Scientist: How does a small helical binder cover exposed hydrophobic side chains while satisfying the polar groups around them? That is the problem at this site on profilin, an actin-binding protein, here from fish of the order Cyprinodontiformes.

The target sequence is: MSWQSYIDTLRTADQSGMVPVREAAICGITPGQESVWVSTAGLSGISVEEIKKLAGDRSGFGQNGVHIAGQRCRLIRDQMDLEPIYALDLKTAADADGNTFGICVGRSKTAVVIVMGTKDATGGQLSSKVFNVISHLRKSNM

The starting minibinder, 66 residues long, is: RRLTRAERAKLEYMAIFVKNHPPSDPRHPRAYDRLLRRLEKALRDDEDASVDSVENEYLSFLAELA

Here is the predicted structure of the unmutated complex.
Amino acid sequence: MSWQSYIDTLRTADQSGMVPVREAAICGITPGQESVWVSTAGLSGISVEEIKKLAGDRSGFGQNGVHIAGQRCRLIRDQMDLEPIYALDLKTAADADGNTFGICVGRSKTAVVIVMGTKDATGGQLSSKVFNVISHLRKSNM
Amino acid sequence: RRLTRAERAKLEYMAIFVKNHPPSDPRHPRAYDRLLRRLEKALRDDEDASVDSVENEYLSFLAELA
């Protein structure tokens, strides 16, 4: 399966009949080789420094927040070290229109999978999409 | 006692997650049906009596999916 095929899968409708994922990205986390492998336009700006923080020590995220593609986010739930979830839930700061968007970041051995939801998407919808891709990658030892 | 806001949000999150993983064989949906029923009941009753037990069942359900 190509990396673009994973993006396409993340952007499908769920059991609600609606598509909860607005933006998605997959980034390699190997030290010294961090990069965005594939993304939608809205997440193409994820930096190597942001990837390093997501793949590294997250203990400061609760107090200091975290940036994704330059967007300031607050920590909602950190289960990235918890089998079988391996995921982190965030919420963006409000934009100029007052909207916030959920973000879910899942981790495999080689990558992080990042989704940003539509305005109406719930954390459960986003983490379900991320869980399916992360579980598949981990079963493939990736 | 009544569910806190945080407990309610967690149960809602879990219920939505579970709904997105229906059984592949609809004739043998036992774990899915039981867990979803328990999650929905905990939300309806608005009481914390079974929250830890339901969360443990949820984690077991996820382990089978992984």

Colleague: All the structures are predictions, and every outcome is inferred from them, not measured. The binder's first helix lays Tyr13, Ile16 and Phe17 along a target helix bearing Gly124, Ser127 and Phe131. Its third helix brings leucines against the target's Pro84, Ile85 and Phe131. Each design is compared with the working design, meaning the best so far.

Scientist: What happens with Asp45 to Glu and Leu65 to Ile in the binder?

Colleague: The pair is expected to enhance affinity greatly, and both changes enter the working design. Loop position 45 has no lasting target contact either way. In the third helix, Ile65 meets the target's Phe131 as leucine did. Elsewhere, binder Tyr13 gains a hydrogen bond to target Asp89, while binder Ala66 reaches Phe131 and hydrogen-bonds through its backbone to target Lys139. Isoleucine may seat the helix end better, though neither change is isolated.

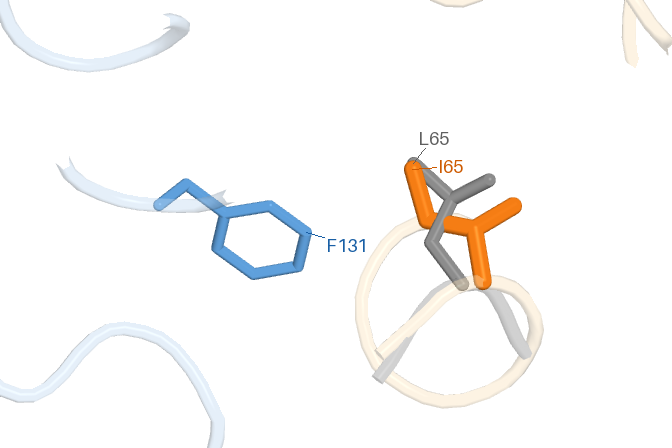
Leu65 to Ile beside target Phe131, with the old side chain gray, the new one orange and the target blue. Throughout, dashed lines are the polar contacts of just the one model drawn; the text goes by what most predictions agree on, which may be fewer bonds.

Scientist: What about Pro29 to Ala with Glu47 to Pro?

Colleague: This scores far above the working design and replaces it. Neither position contacts the target steadily, before or after. Alanine generally suits a helix, here the second, better than proline, while proline may stiffen the loop at 47, so the benefit could come through the fold. Binder Phe17, His21 and Leu59 gain contacts with target Ile85, Phe131 and Leu82, respectively, although binder Leu62 leaves Pro84 and Ile85.

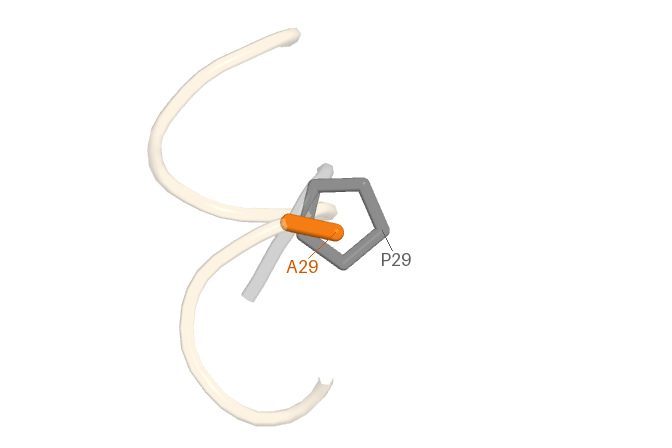
Pro29 to Ala, with no target residue near enough to draw.

Scientist: And Tyr58 to Phe with Ala63 to Ile?

Colleague: That is a much poorer predicted binder, so neither change is kept. In the third helix, Tyr58 only grazes target Ile85, and Ala63 rests against target Pro84. The variant cannot be placed reliably, leaving its contacts unknown. Isoleucine may crowd Pro84, but the lost hydroxyl could also matter.

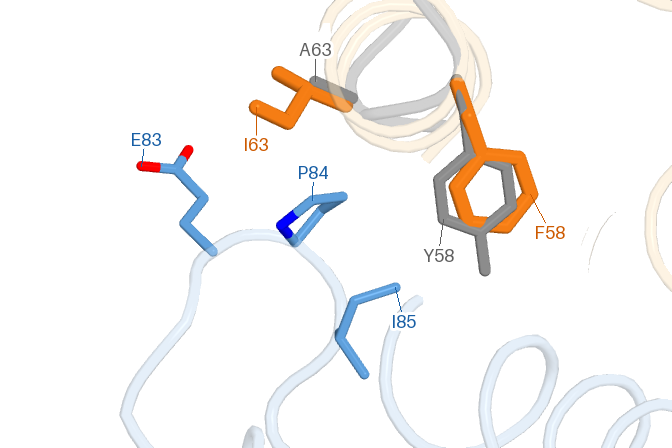
Tyr58 to Phe and Ala63 to Ile, overlaid on the earlier pose near target Glu83, Pro84 and Ile85.

Scientist: How does Tyr13 to Leu with His21 to Pro fare?

Colleague: It is predicted to be strongly deleterious. Tyr13 lies against the target's Arg77, Gly123 and Gly124 and hydrogen-bonds to Asp89 and Ser127. His21, in a binder loop, touches target Ser128 and Phe131 and hydrogen-bonds to Asn132. The new arrangement is uncertain, but neither replacement side chain can form such bonds.

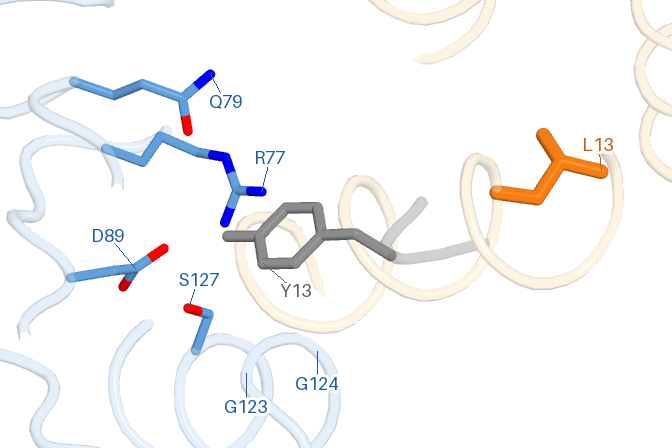
Tyr13 to Leu on the earlier pose, near target Arg77, Asp89 and Ser127.

Scientist: Suppose we change Leu62 to Met and Ile65 to Val.

Colleague: The design scores far below the working design. Both original residues reach from the third helix to target Phe131, and no dependable placement emerges for the variant. Methionine is more flexible and valine shorter, which suggests that hydrophobicity without the matching shape is insufficient.

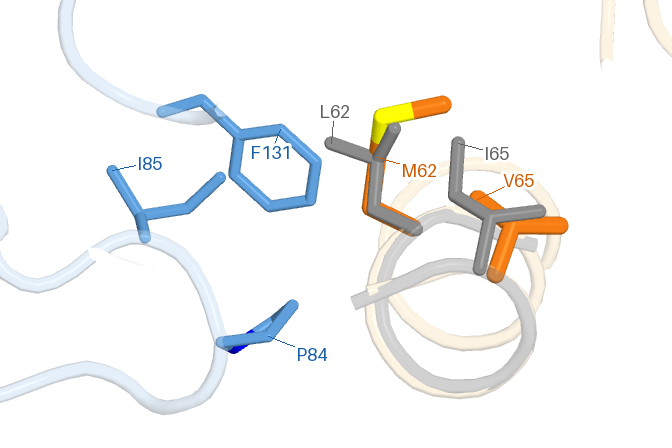
Leu62 to Met and Ile65 to Val on the earlier pose, with target Pro84, Ile85 and Phe131.

Scientist: What do Asn20 to Glu and Leu62 to Phe give?

Colleague: Together they are computed to be highly unfavorable, with the binding geometry unresolved. Asn20, in the first helix, touches target Asp14 and hydrogen-bonds to the backbone of Gln15. Glutamate could be repelled by that aspartate, and a rigid ring at 62 might fit target Phe131 less well than leucine.

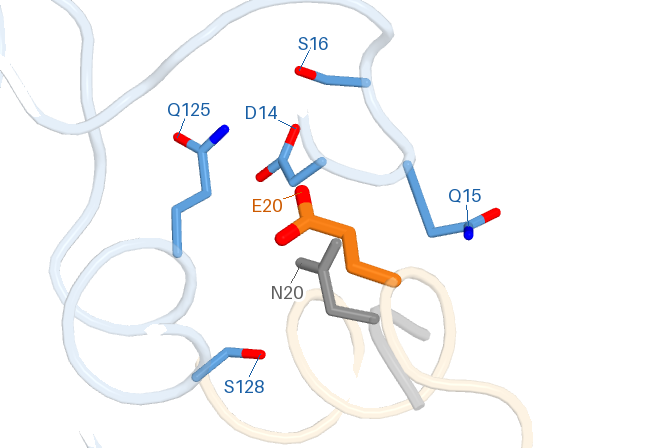
Asn20 to Glu on the earlier pose, near target Asp14, Gln15 and Gln125.

Scientist: How about Asn56 to Asp and Tyr58 to Gln?

Colleague: They are expected to reduce affinity sharply, and the modelled complex becomes unreliable. Both sit in the third helix, where Asn56 has no persistent target contact and Tyr58 just brushes target Ile85. The contacts do not explain this result.

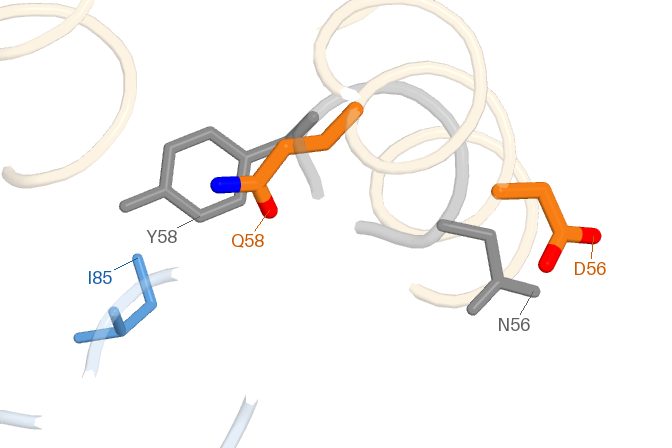
Asn56 to Asp and Tyr58 to Gln on the earlier pose, with target Ile85.

Scientist: And Tyr13 to Ser with Ala66 to Ile?

Colleague: Predicted binding is far poorer, with no clear placement. Serine keeps a hydroxyl but probably lacks tyrosine's reach toward target Asp89 and Ser127, and has no ring to cover the neighboring glycines. Isoleucine also adds bulk at the binder's tip, where Ala66 meets target Phe131.

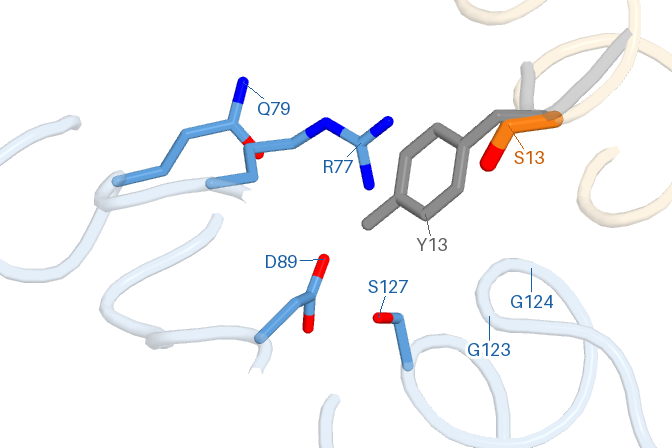
Tyr13 to Ser on the earlier pose, facing target Asp89, Gly123, Gly124 and Ser127.

Scientist: What follows from Leu59 to Tyr and Ala66 to Thr?

Colleague: This pair scores far below the working design. Leu59, in the third helix, nestles against target Leu82 and Ile85, and Ala66 against Phe131. Both replacements add size and polarity at hydrophobic contacts, which may disturb them. Threonine could still offer its backbone to target Lys139, but the model is too uncertain to tell.

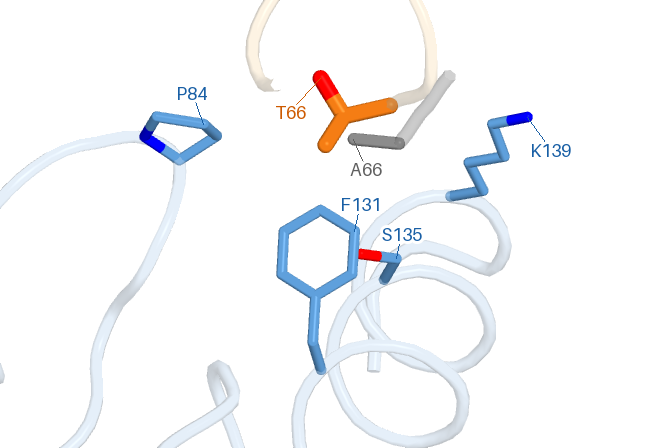
Ala66 to Thr, with target Pro84, Phe131, Ser135 and Lys139.

Scientist: Take Ala63 to Ile together with Ile65 to Phe.

Colleague: A large loss of affinity is predicted. Both changes enlarge third-helix side chains that already touch the target, at Pro84 and Phe131 respectively. Crowding is plausible, though there is no trustworthy structure of the variant complex to confirm it.

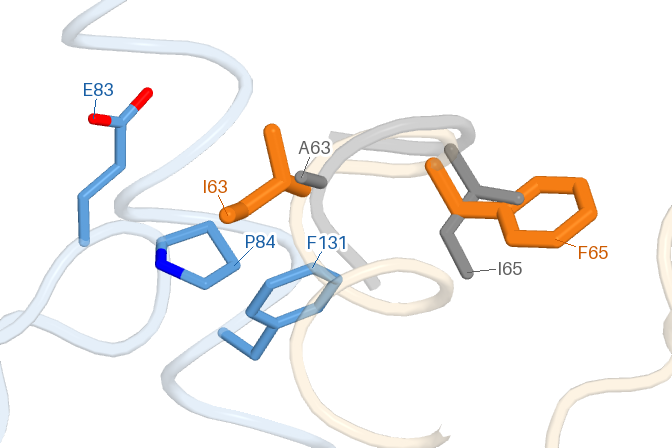
Ala63 to Ile and Ile65 to Phe on the earlier pose, beside target Glu83, Pro84 and Phe131.

Scientist: What if Asn20 to Glu accompanies Ile65 to Phe?

Colleague: The combination is computed to be very unfavorable, and its contacts are undetermined. It risks charge repulsion at target Asp14 and a poorer fit at Phe131. Each change has now fared badly with two partners, but neither appears alone.

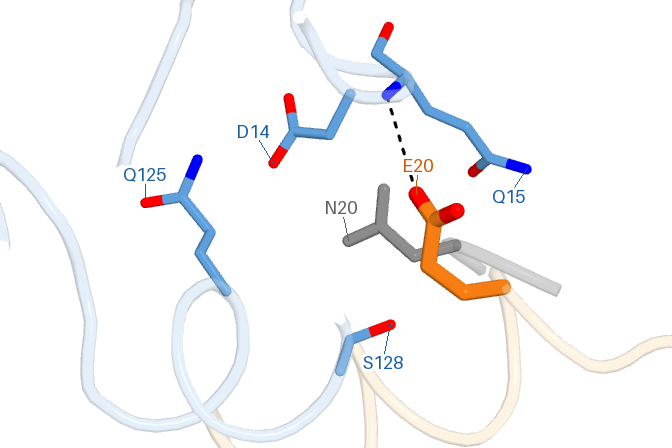
Asn20 to Glu, with target Asp14, Gln15, Gln125 and Ser128.

Scientist: And Leu59 to Val with Ile65 to Val?

Colleague: That makes a much poorer predicted binder, whose position on the target is unclear. Each side chain loses a carbon, so 59 may fall short of target Leu82 and Ile85, and 65 of Phe131. Designs with larger residues there also suffer, suggesting a narrow size preference.

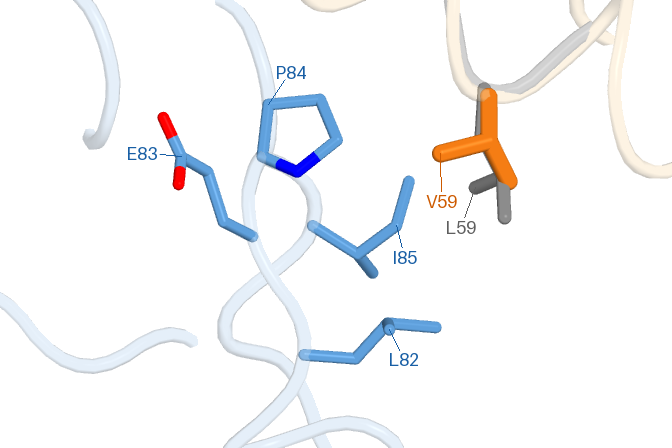
Leu59 to Val on the earlier pose, near target Leu82, Pro84 and Ile85.

Scientist: How do Ile16 to His and Ala63 to Leu compare?

Colleague: They score far below the working design and yield no convincing complex. Ile16 covers the target's Thr122, Gly124 and Gln125, where a flat, polar ring may fit less snugly. Leucine at 63, like isoleucine, could be too large beside target Pro84.

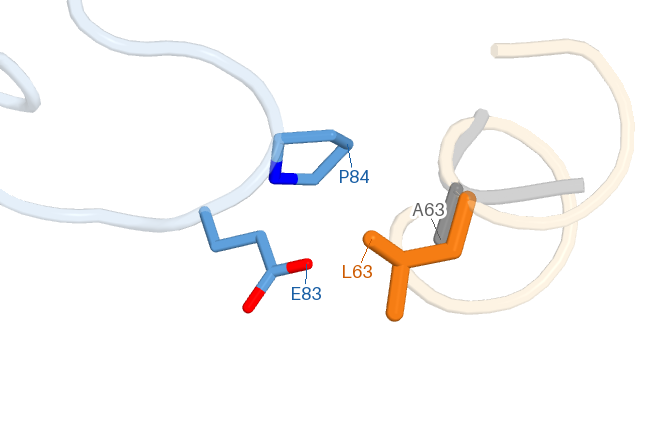
Ala63 to Leu on the earlier pose, next to target Glu83 and Pro84.

Scientist: What about Ile16 to Gln and Asn20 to Ala?

Colleague: These are expected to reduce affinity greatly. Gln16 still touches target Thr122 and hydrogen-bonds to the Gly124 backbone, but loses isoleucine's packing against Gly124 and Gln125. Ala20 meets target Gln125, giving up Asp14 and the bond to Gln15. Binder His21 gains a hydrogen bond to target Ser128, yet binder Tyr13 loses its bond to Asp89, Phe17 its contact with Ile85, and Leu59 its contact with Leu82. The new hydrogen bonds apparently do not repay these losses.

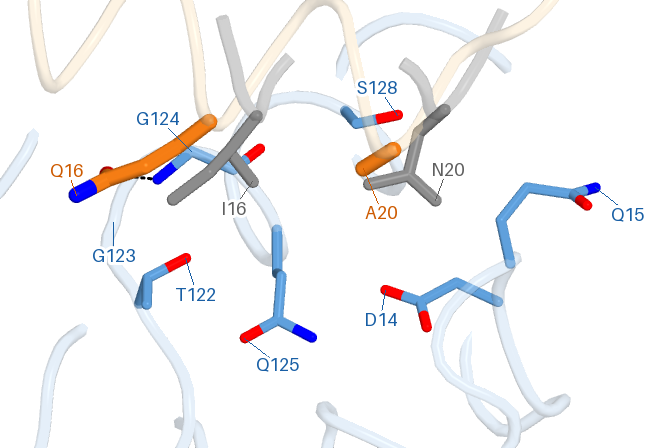
Ile16 to Gln and Asn20 to Ala, with target Asp14, Gln15, Thr122, Gly124 and Gln125.

Scientist: Consider Phe17 to Tyr with Asn20 to Arg.

Colleague: The effect is predicted to be severely deleterious, leaving the pose in doubt. Phe17 sits among target Ile85, Ser127, Ser128 and Phe131, where an added hydroxyl may lack room. Arginine complements the charge of target Asp14, but may be too long to reproduce asparagine's bond to Gln15.

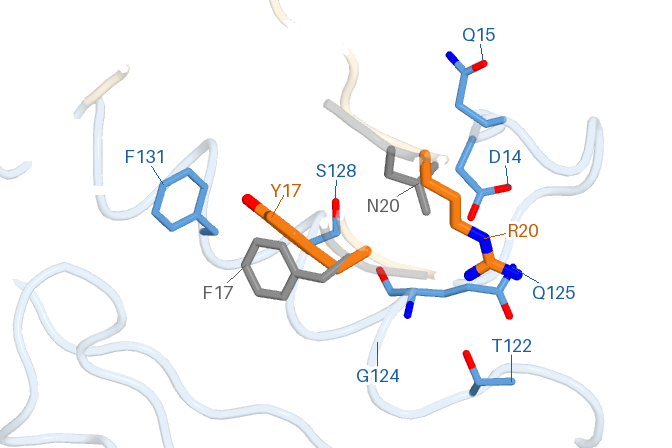
Phe17 to Tyr and Asn20 to Arg on the earlier pose, near target Asp14, Gln15, Ser128 and Phe131.

Scientist: What comes of Lys19 to Leu and Leu59 to Pro?

Colleague: The design is a far poorer predicted binder, without a settled interface. Lys19, in the first helix, only skims target Gln15. Proline at 59 removes the side chain that meets target Leu82 and Ile85 and, lacking a backbone amide hydrogen, could distort the third helix.

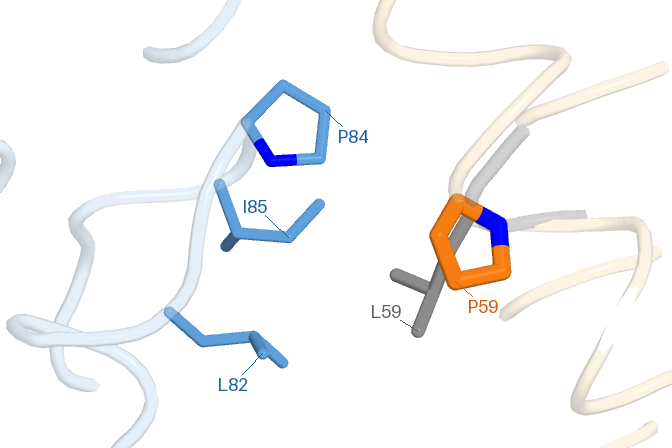
Leu59 to Pro on the earlier pose, beside target Leu82, Pro84 and Ile85.

Scientist: And Phe17 to Trp with Leu59 to Phe?

Colleague: This is computed to be strongly unfavorable. Both original residues touch target Ile85, from different helices, so enlarging them together may overfill that space. The new contacts cannot be assigned with confidence.

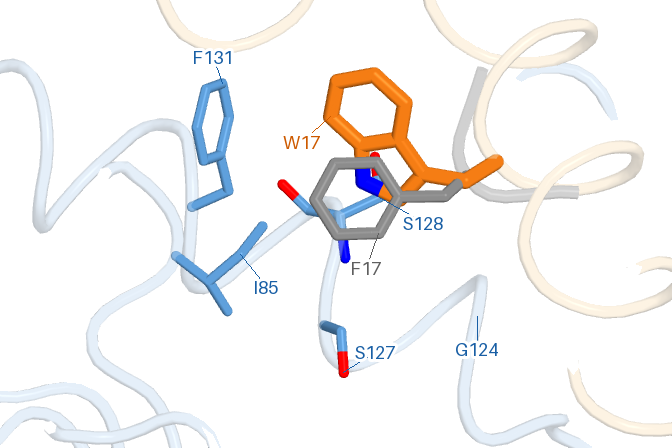
Phe17 to Trp on the earlier pose, among target Ile85, Ser127, Ser128 and Phe131.

Scientist: How does Phe17 to Thr with Asn20 to Val do?

Colleague: It scores far below the working design and cannot be positioned reliably. Threonine probably cannot span target Ile85 and Phe131 as the ring does, and valine's side chain cannot hydrogen-bond to the backbone of target Gln15.

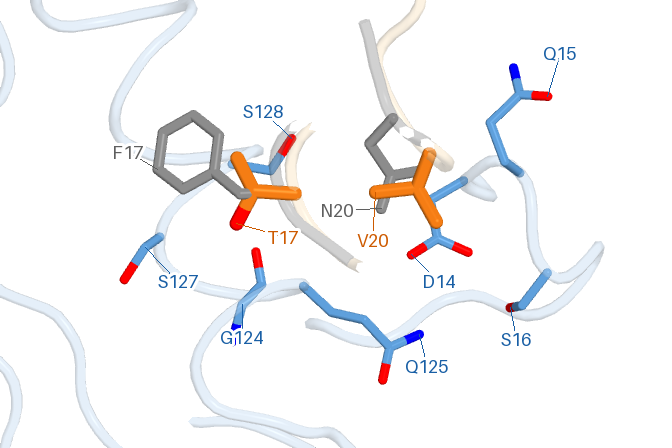
Phe17 to Thr and Asn20 to Val on the earlier pose, with target Asp14, Gln15, Ser127 and Ser128.

Scientist: What if Phe17 to Thr is paired with Lys19 to Phe?

Colleague: Affinity is again expected to fall steeply, with the geometry uncertain. Asn20 is retained, and Lys19 has only a glancing contact with target Gln15 to lose. That points toward the missing ring at 17, although the change at 19 may contribute.

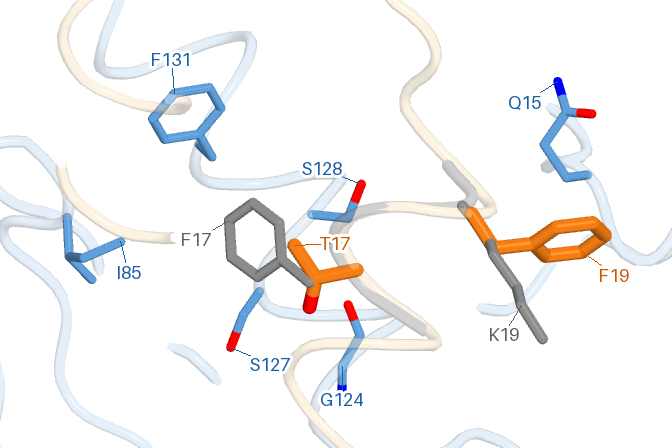
Phe17 to Thr and Lys19 to Phe on the earlier pose, near target Gln15, Ile85 and Phe131.

Scientist: Which design ranks highest overall?

Colleague: The one carrying Pro29 to Ala, Asp45 to Glu, Glu47 to Pro and Leu65 to Ile. It scores far above the start, and its interface is predicted with confidence.

Its sequence is: RRLTRAERAKLEYMAIFVKNHPPSDPRHARAYDRLLRRLEKALREDPDASVDSVENEYLSFLAEIA

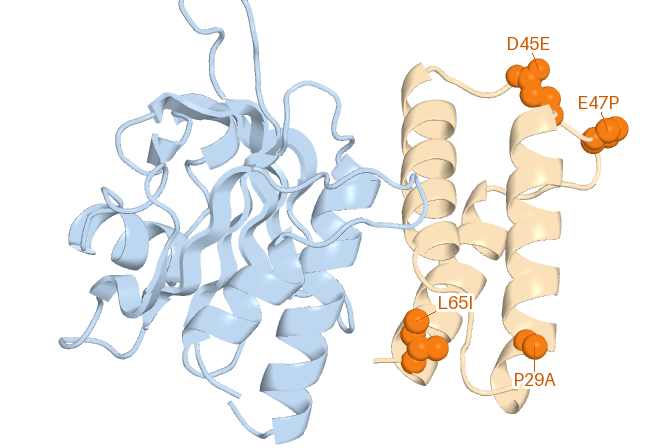
The whole final complex, with the target pale blue, the binder pale orange and side chains that differ from the start as orange spheres.

Scientist: So what does this target want from a binder?

Colleague: Because the changes come in pairs, preferences at single positions are inferences. Along the binder's first helix and adjoining loop, the predictions favor Tyr13 for reaching target Asp89 and Ser127, Ile16 for covering the surface around Gly124, and Phe17 for bridging Ile85 and Phe131. Binder Asn20 and His21 supply hydrogen bonds to the target's Gln15 backbone and Asn132.

At the other end, they favor closely sized aliphatic residues: Leu59 against target Leu82 and Ile85, a small Ala63 against Pro84, and Leu62, Ile65 and Ala66 around Phe131. Away from the interface, they favor helical Ala29 together with Pro47 in a loop. They argue against resizing the hydrophobic contacts, removing the hydrogen-bonding side chains, placing negative charge near target Asp14, or putting proline within a helix.